# Substitutions in an antibody Fv against a cold-shock protein

The starting design is an antibody Fv directed at a cold-shock protein from Pseudomonadota. All structures and binding outcomes here are computed predictions; none comes from an experiment.

Starting design: VH: QVQLVQSGGEVKKPGASVKVSCKASGYSFNIRNISWVRQAPGQGLEWMGWIYLFIRVANYEQKFQGRVTMTTDTSTGTAYMELRSLTSDDTAVYYCARMPNPFDYEYENENTYVWGQGTTVTVSS VL: DIQLTQSPDSLAVSLGERATINCKSSQSVLDFIEGLVDPAWYQQKPGQPPKLLIYWISDRASGVPDRFSGSGSGTDFTLTISSLQAEDVAVYYCQQKGLYRTTFGGGTKVDIK

Target: MSTGIVKWFNSTKGYGFIQPDDGSADVFLHISAVERAGMSNIGEGKKVSFDVERGRTGKTAAVNLTAL

The two are predicted to dock like this:
């Protein structure tokens, strides 16, 4: 479980990035994770907790998103 | 198991609007998103856009931008597609479909591919 | 913008023989963040919605006979029916799913010669 702040999110393209609080690399955030969390107010500055998983594309992304 | 059930066929005049509904039925209600796809007689499949149901964010194919609105009623699990300013070129079968996004790391299998039965919209004067 | 070119437009194959359908993407499906995709193949018979055959390039959907196979890499994807049966007469579509868009090929009508 990690925490961070949404760096930016583009609703039209359905993705953005989270800047982790621990200073590690930005984490890809796909709109499907936002939908699953039911978060209608995602955007720059939103504080979140999340896990990181690698998908079948080989790309890692945020999962289990929760607002803080 | 999961089925997408669409509203019945419609006949419209040019300039009118049509609104097609798409409701999940069956064992599980894990619908996250719905795509809309249409097919004119004798033609191929044409993707129109998608909507994520709980957050109500939609993305429309450029051709339909400004004429289409996709909405949802989360209390009933129903998605809607409204197409305005109809012309005869809009005569088609309209499908709703669930197609998993390859970046959804929580979807793993073909069970998330579901198509509705189709709704025939005929635009004639 | 990703475009899919499907070939041939129509194909007549003798019963029991191999049918091969090609799909070419204008961009690589595996290497671009906006072009990363889950290539799929559908079968459609008259009056019915499309039926999923293959997803993720080569994974066969449940209940699809093993004579159907998918392959490909980069921009080129292929659906193969190793031994055509009468029930395989249909139109076949490839699909490319990207980060926020979906594109279908133009379709290939398969008939028995």
């Amino acid at each position: 479980m990690s925490t961070g702040i949404v760096k930016w999110f583009n609703s039209t393209k359905g993705y953005g990035f989270i800047q982790p609080d621990d200073g590690s690399a930005d984490v890809f955030l796909h709109i499907s994770a936002v939908e699953r969390a039911g978060m209608s107010n995602i955007g720059e500055g939103k504080k979140v907790s999340f896990d990181v998983e690698r998908g079948r594309t080989g790309k890692t992304a945020a999962v289990n998103l929760t607002a803080l | 198991q999961v089925q997408l059930v669409q509203s019945g066929g419609e006949v419209k005049k040019p300039g009118a609007s049509v609104k097609v509904s798409c409701k999940a039925s069956g064992y599980s209600f894990n619908i996250r998103n719905i795509s809309w796809v249409r097919q004119a007689p004798g033609q191929g499949l044409e993707w129109m856009g998608w909507i994520y149901l709980f957050i109500r964010v939609a993305n429309y194919e450029q051709k339909f931008q400004g004429r289409v609105t996709m909405t949802t009623d989360t209390s009933t699990g129903t998605a809607y597609m409204e197409l305005r300013s109809l012309t005869s070129d809009d005569t088609a079968v309209y499908y709703c479909a669930r197609m998993p996004n390859p970046f959804d790391y929580e979807y793993e299998n073909e069970n998330t591919y579901v198509w509705g039965q189709g709704t025939t919209v005929t635009v004639s004067s | 913008d990703i475009q899919l070119t499907q070939s041939p437009d129509s194909l007549a194959v003798s019963l029991g023989e191999r049918a091969t359908i090609n799909c070419k993407s204008s961009q690589s499906v595996l290497d671009f963040i906006e072009g990363l995709v889950d290539p799929a193949w559908y079968q459609q018979k008259p009056g019915q919605p499309p039926k999923l055959l293959i997803y993720w390039i080569s994974d066969r959907a449940s209940g699809v006979p093993d004579r159907f196979s998918g392959s490909g890499s980069g921009t080129d994807f292929t659906l193969t029916i190793s031994s055509l049966q009468a029930e395989d007469v249909a139109v076949y579509y490839c699909q490319q799913k990207g980060l926020y868009r979906t594109t279908f090929g133009g379709g290939t009508k398969v008939d028995i010669k």

HC and LC mark the binder's heavy and light chains, each numbered sequentially; residues without a chain label belong to the target.

CDR-H2 lies against the target helix bearing I31 and E35. CDR-H3 reaches F28 and H30 on a neighboring strand and forms salt bridges with R36, while the light chain meets K13, Y15 and R56. Each candidate is made from and compared with the reference, the best design so far.

## HC Y105S and HC E106P

HC Y105 rests against R54, G55, A61 and V63 and hydrogen-bonds to the K59 backbone; HC E106 pairs with R36. With serine and proline in their places, the predicted hold on the target loosens greatly. No reliable pose emerges, so contacts cannot explain the loss.

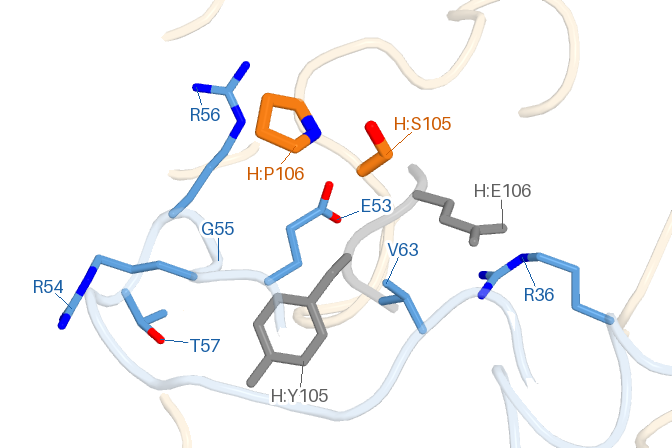
HC Y105S and HC E106P near target R36, R54 and V63, with old side chains gray, new ones orange and target residues blue. Each close-up shows one of several predicted models, with close polar atoms joined by dashes; the text counts only contacts that most of the models share.

## HC Y105S

This candidate removes the same tyrosine but keeps HC E106. Predicted binding is preserved, and the reference stays. Serine hydrogen-bonds to R36, perhaps offsetting the lost ring. This implicates HC E106P, alone or in combination, in the preceding loss.

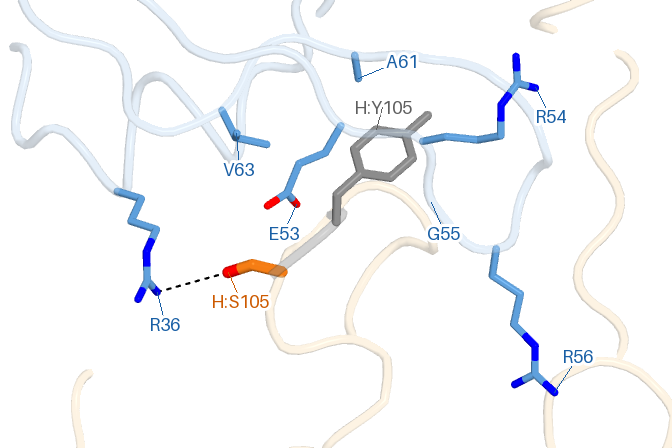
HC Y105S with target R36, R54, A61 and V63.

## HC D104Q

HC D104 touches S32 and forms a salt bridge with R36. The glutamine variant is predicted to be less able to bind. It still touches S32, but a neutral amide cannot supply the salt bridge, which is the likely cost.

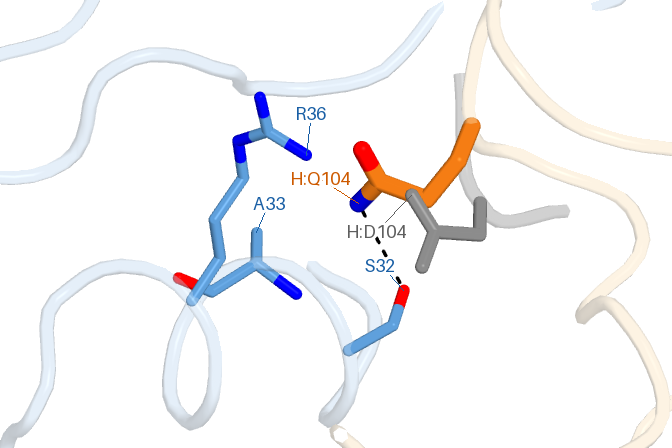
HC D104Q with target S32, A33 and R36.

## LC I33P

LC I33, in CDR-L1, leans on F28. With proline, the modelled hold tightens, and this candidate becomes the reference. Proline meets both Y15 and F28, and LC F32 gains contact with F28 and K59. Its restricted backbone may settle the loop against this aromatic patch.

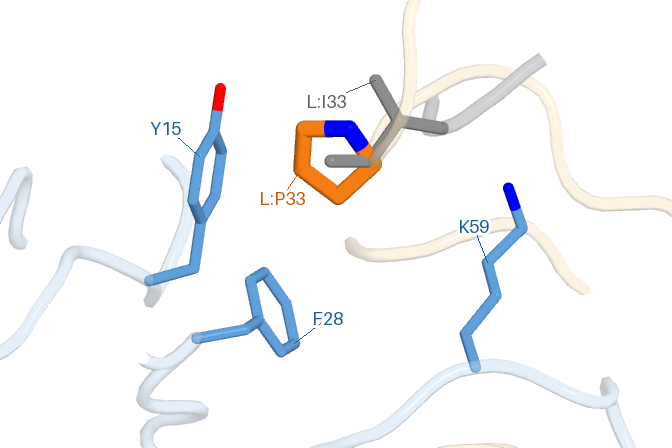
LC I33P with target Y15, F28 and K59.

## HC F54Q and HC F103Y

HC F54 touches E35 and G38, with a backbone hydrogen bond to E35; HC F103 contacts F28, H30, K59 and A61. Computed binding under the pair is about the same, and neither is kept. Glutamine retains the backbone bond, while tyrosine stays on F28 and H30 and adds a backbone bond to S32. The central interactions apparently survive.

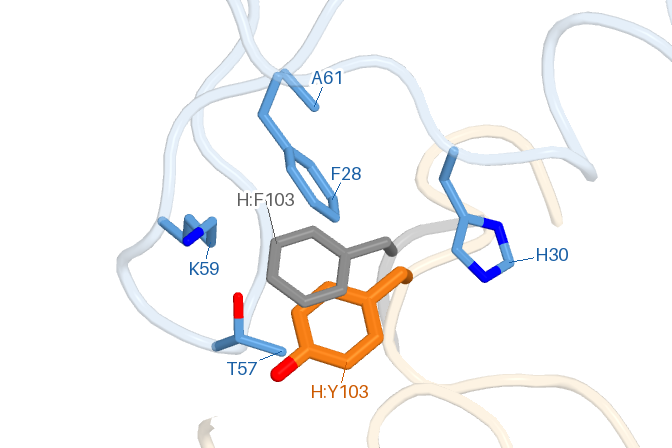
HC F103Y with target F28, H30, K59 and A61.

## LC Y100M

LC Y100, in CDR-L3, lies against K13. Methionine is expected to leave the binder less able to bind. It reaches G14 and I31 as well as K13, but HC N59 loses its bond to the T12 backbone and HC D104 its salt bridge. Those losses may outweigh the local gain.

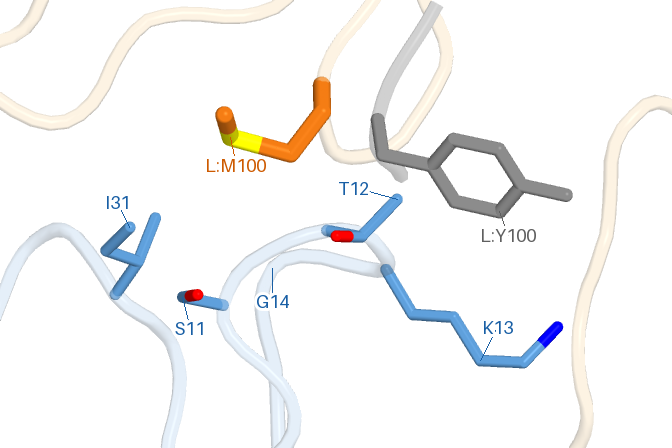
LC Y100M with target K13, G14 and I31.

## HC F54Y

This substitution adds a hydroxyl to the CDR-H2 ring beside E35 and G38. The predicted hold is unchanged, and phenylalanine stays. Tyrosine makes the same contacts, so its hydroxyl seems to contribute little.

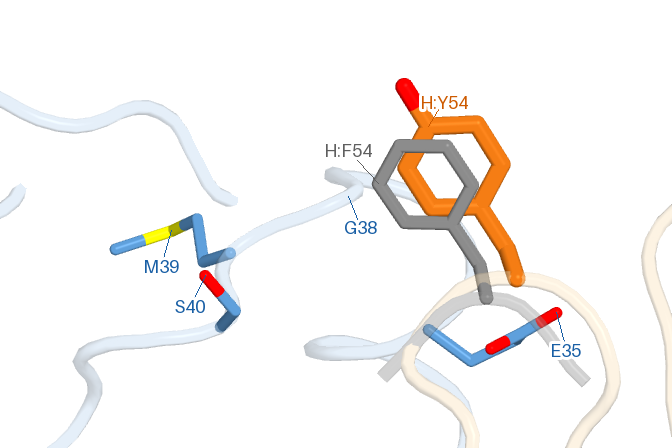
HC F54Y with target E35, G38, M39 and S40.

## HC F54T and LC F32V

Smaller side chains replace two rings: HC F54, beside E35 and G38, and LC F32, on F28 and K59. Modelled binding is preserved, and the reference stands. Threonine adds a hydrogen bond to E35 as HC L53 loses one, and valine only grazes K59. Gains and losses may cancel.

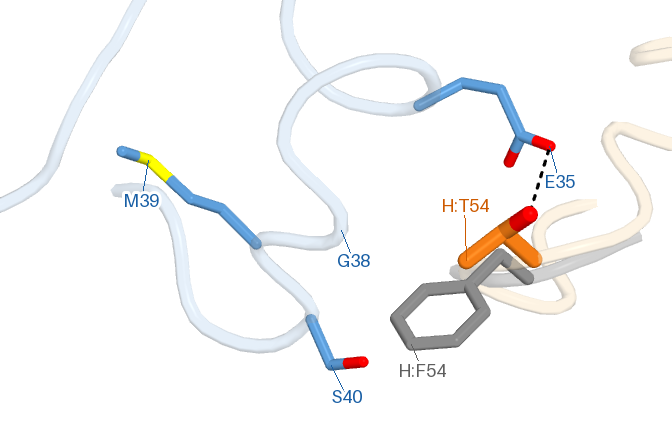
HC F54T with target E35, G38, M39 and S40.

## HC D104L

Leucine replaces the aspartate that touches S32 and pairs with R36. This variant is predicted to bind less well. The S32 contact remains, but the salt bridge disappears and HC F103 leaves H30. As with glutamine, the missing negative charge is the probable cause.

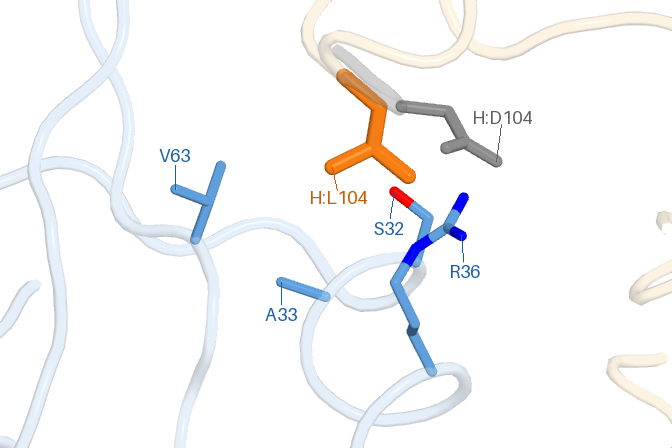
HC D104L with target S32, A33 and R36.

## LC L99V

LC L99, in CDR-L3, sits against Y15 and F28. With valine, the computed hold tightens, and the substitution joins the reference. Valine keeps Y15 and gains a backbone hydrogen bond to H30; the shorter side chain may let the main chain approach more closely.

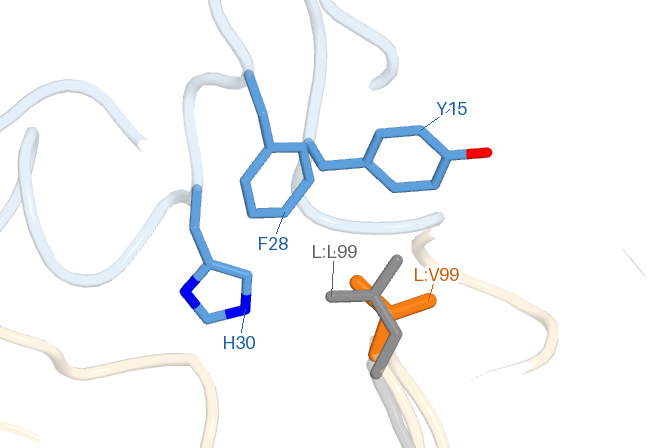
LC L99V with target Y15, F28 and H30.

## HC Y52H

HC Y52 covers I31, S32 and E35 on the helix. Predicted binding with histidine is severely impaired. Histidine bonds to E35 itself, but HC L53, HC F54 and HC I55 all lose their backbone bonds to that glutamate. Tyrosine probably positions the loop so that these bonds can form.

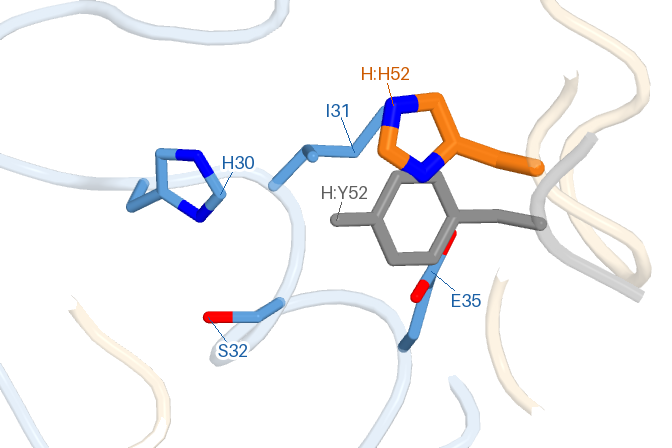
HC Y52H with target I31, S32 and E35.

## HC F54H

In this reference, HC F54 rests on E35 and makes a backbone bond to it. The histidine variant is expected to be far less able to bind. Both contacts persist, but HC L53 loses its E35 bond and HC Y105 leaves E53 and R54. The contacts explain this poorly, since the threonine candidate lost the same E35 bond without penalty.

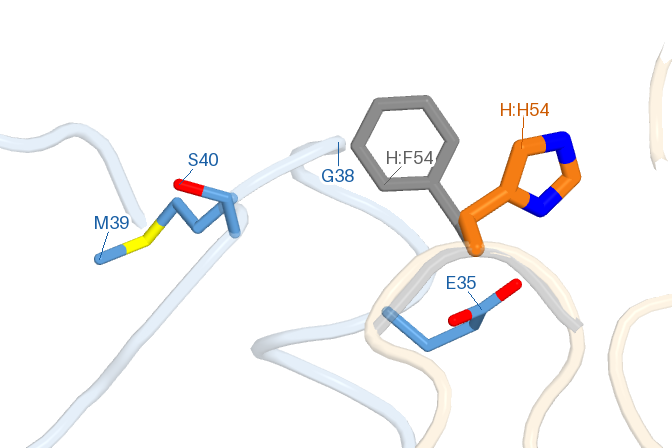
HC F54H with target E35, G38, M39 and S40.

## HC F103L

HC F103 now spans F28 and H30 and has a backbone bond to S32. With leucine, the modelled hold loosens. Only the F28 contact remains. Since the earlier tyrosine kept both ring contacts, a flat aromatic side chain seems to fit here better than a branched aliphatic one.

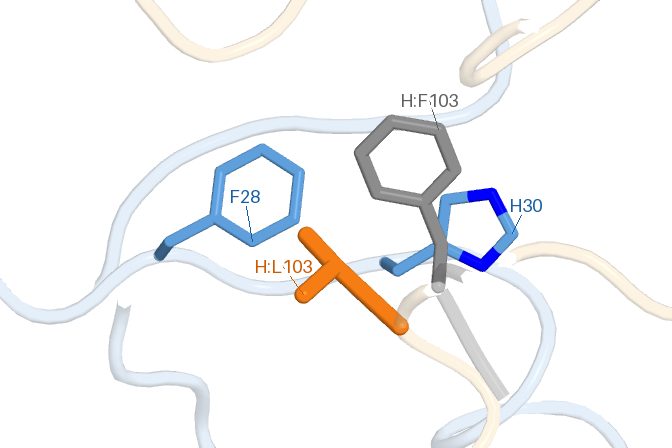
HC F103L with target F28 and H30.

## HC L53I and LC Y55S

HC L53 makes a backbone bond to E35, while LC Y55, in the framework, has no lasting contact with the target. Predicted binding under the pair is improved, and both enter the reference. Isoleucine keeps the bond, HC I55 gains V34 and I42, and HC F103 gains K59, although LC P33 leaves F28. Better hydrophobic packing by CDR-H2 may help, but neither substitution can be credited alone.

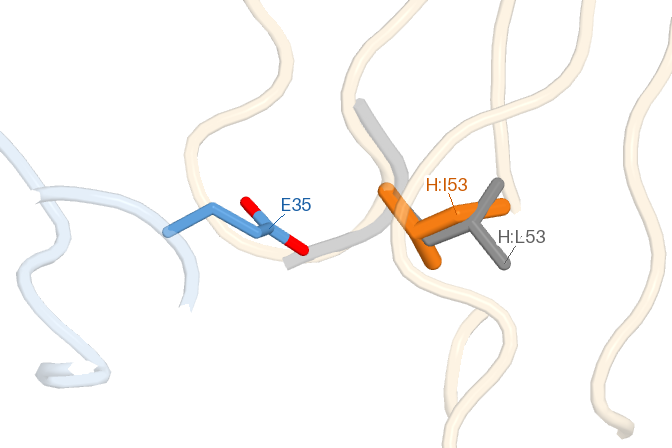
HC L53I with target E35.

## HC A58N and HC D104S

HC A58 only brushes S11 and T12; HC D104 touches S32 and pairs with R36. The double variant is predicted to be much less able to bind. Asparagine remains peripheral, and serine hydrogen-bonds to S32 but gives up the salt bridge. HC I53 also loses its E35 bond. Lost charge again fits the result, though HC A58N may contribute.

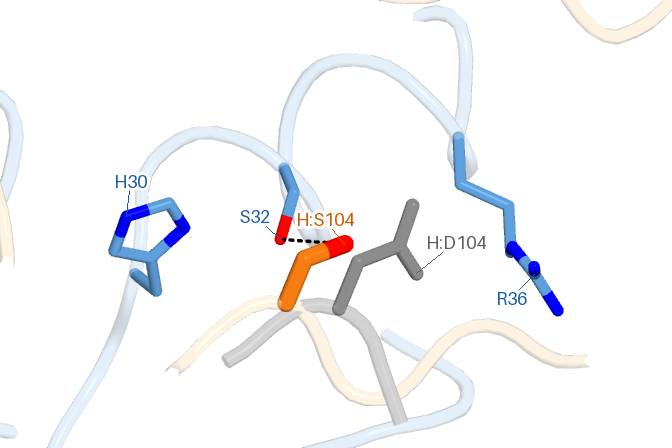
HC D104S with target H30, S32 and R36.

## HC I53H

HC I53 engages E35 through a backbone bond. With histidine, the computed hold is unchanged, and isoleucine stays. The bond persists, suggesting that the main chain matters more here than the side chain.

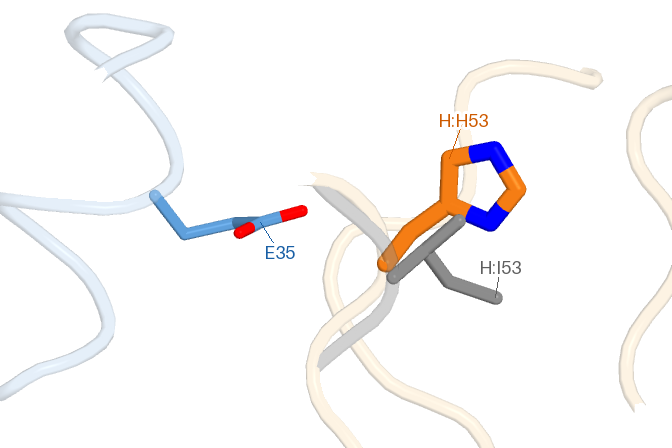
HC I53H with target E35.

## HC Y105D

HC Y105 now lies across E53, R54, G55, K59, A61 and V63, hydrogen-bonding to T57 and the K59 backbone. Modelled binding with aspartate is greatly impaired. Aspartate touches R36 instead, and HC N101 loses its bond to H30. Serine was tolerated in the starting design, so ring loss alone is a doubtful explanation. Another negative charge between HC D104 and HC E106 may distort the loop.

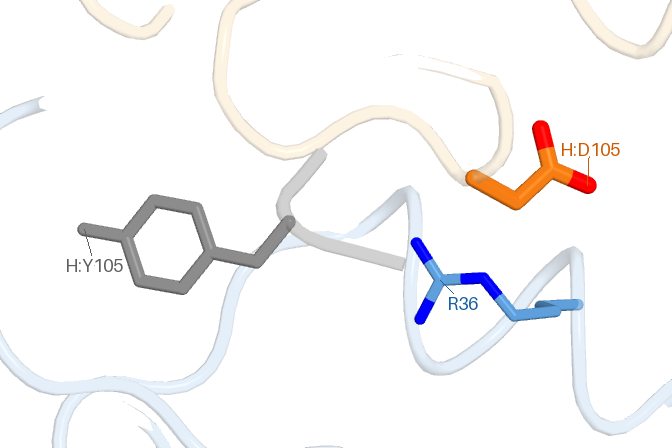
HC Y105D with target R36, the old binder superimposed on the new pose.

## The resulting design

The best design carries HC L53I, LC I33P, LC Y55S and LC L99V. It is predicted to bind far better than the start, with a confidently modelled interface.

Final design: VH: QVQLVQSGGEVKKPGASVKVSCKASGYSFNIRNISWVRQAPGQGLEWMGWIYIFIRVANYEQKFQGRVTMTTDTSTGTAYMELRSLTSDDTAVYYCARMPNPFDYEYENENTYVWGQGTTVTVSS VL: DIQLTQSPDSLAVSLGERATINCKSSQSVLDFPEGLVDPAWYQQKPGQPPKLLISWISDRASGVPDRFSGSGSGTDFTLTISSLQAEDVAVYYCQQKGVYRTTFGGGTKVDIK

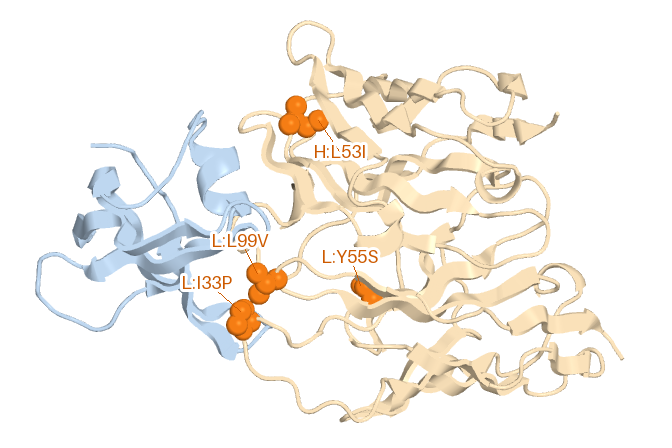
The final complex, with the target pale blue, the binder pale orange and side chains that differ from the start as orange spheres.

## What this target wants from a binder

At the helix, the predictions favor backbone hydrogen bonds from HC positions 53 to 55 to E35, supported by tyrosine at HC 52 and hydrophobic contact from HC I55. They favor negative charge facing R36, most clearly at HC D104 and probably at HC E106.

On the aromatic patch of Y15, F28 and H30, they favor an aromatic ring at HC 103 and compact nonpolar residues nearby: proline at LC 33 and valine at LC 99. Beside K13, tyrosine at LC 100 fares better than methionine.

HC 53 and HC 54 accept some variety, but the predictions argue against histidine at HC 52 or HC 54, neutral replacements for HC D104, aspartate at HC 105 and probably proline at HC 106.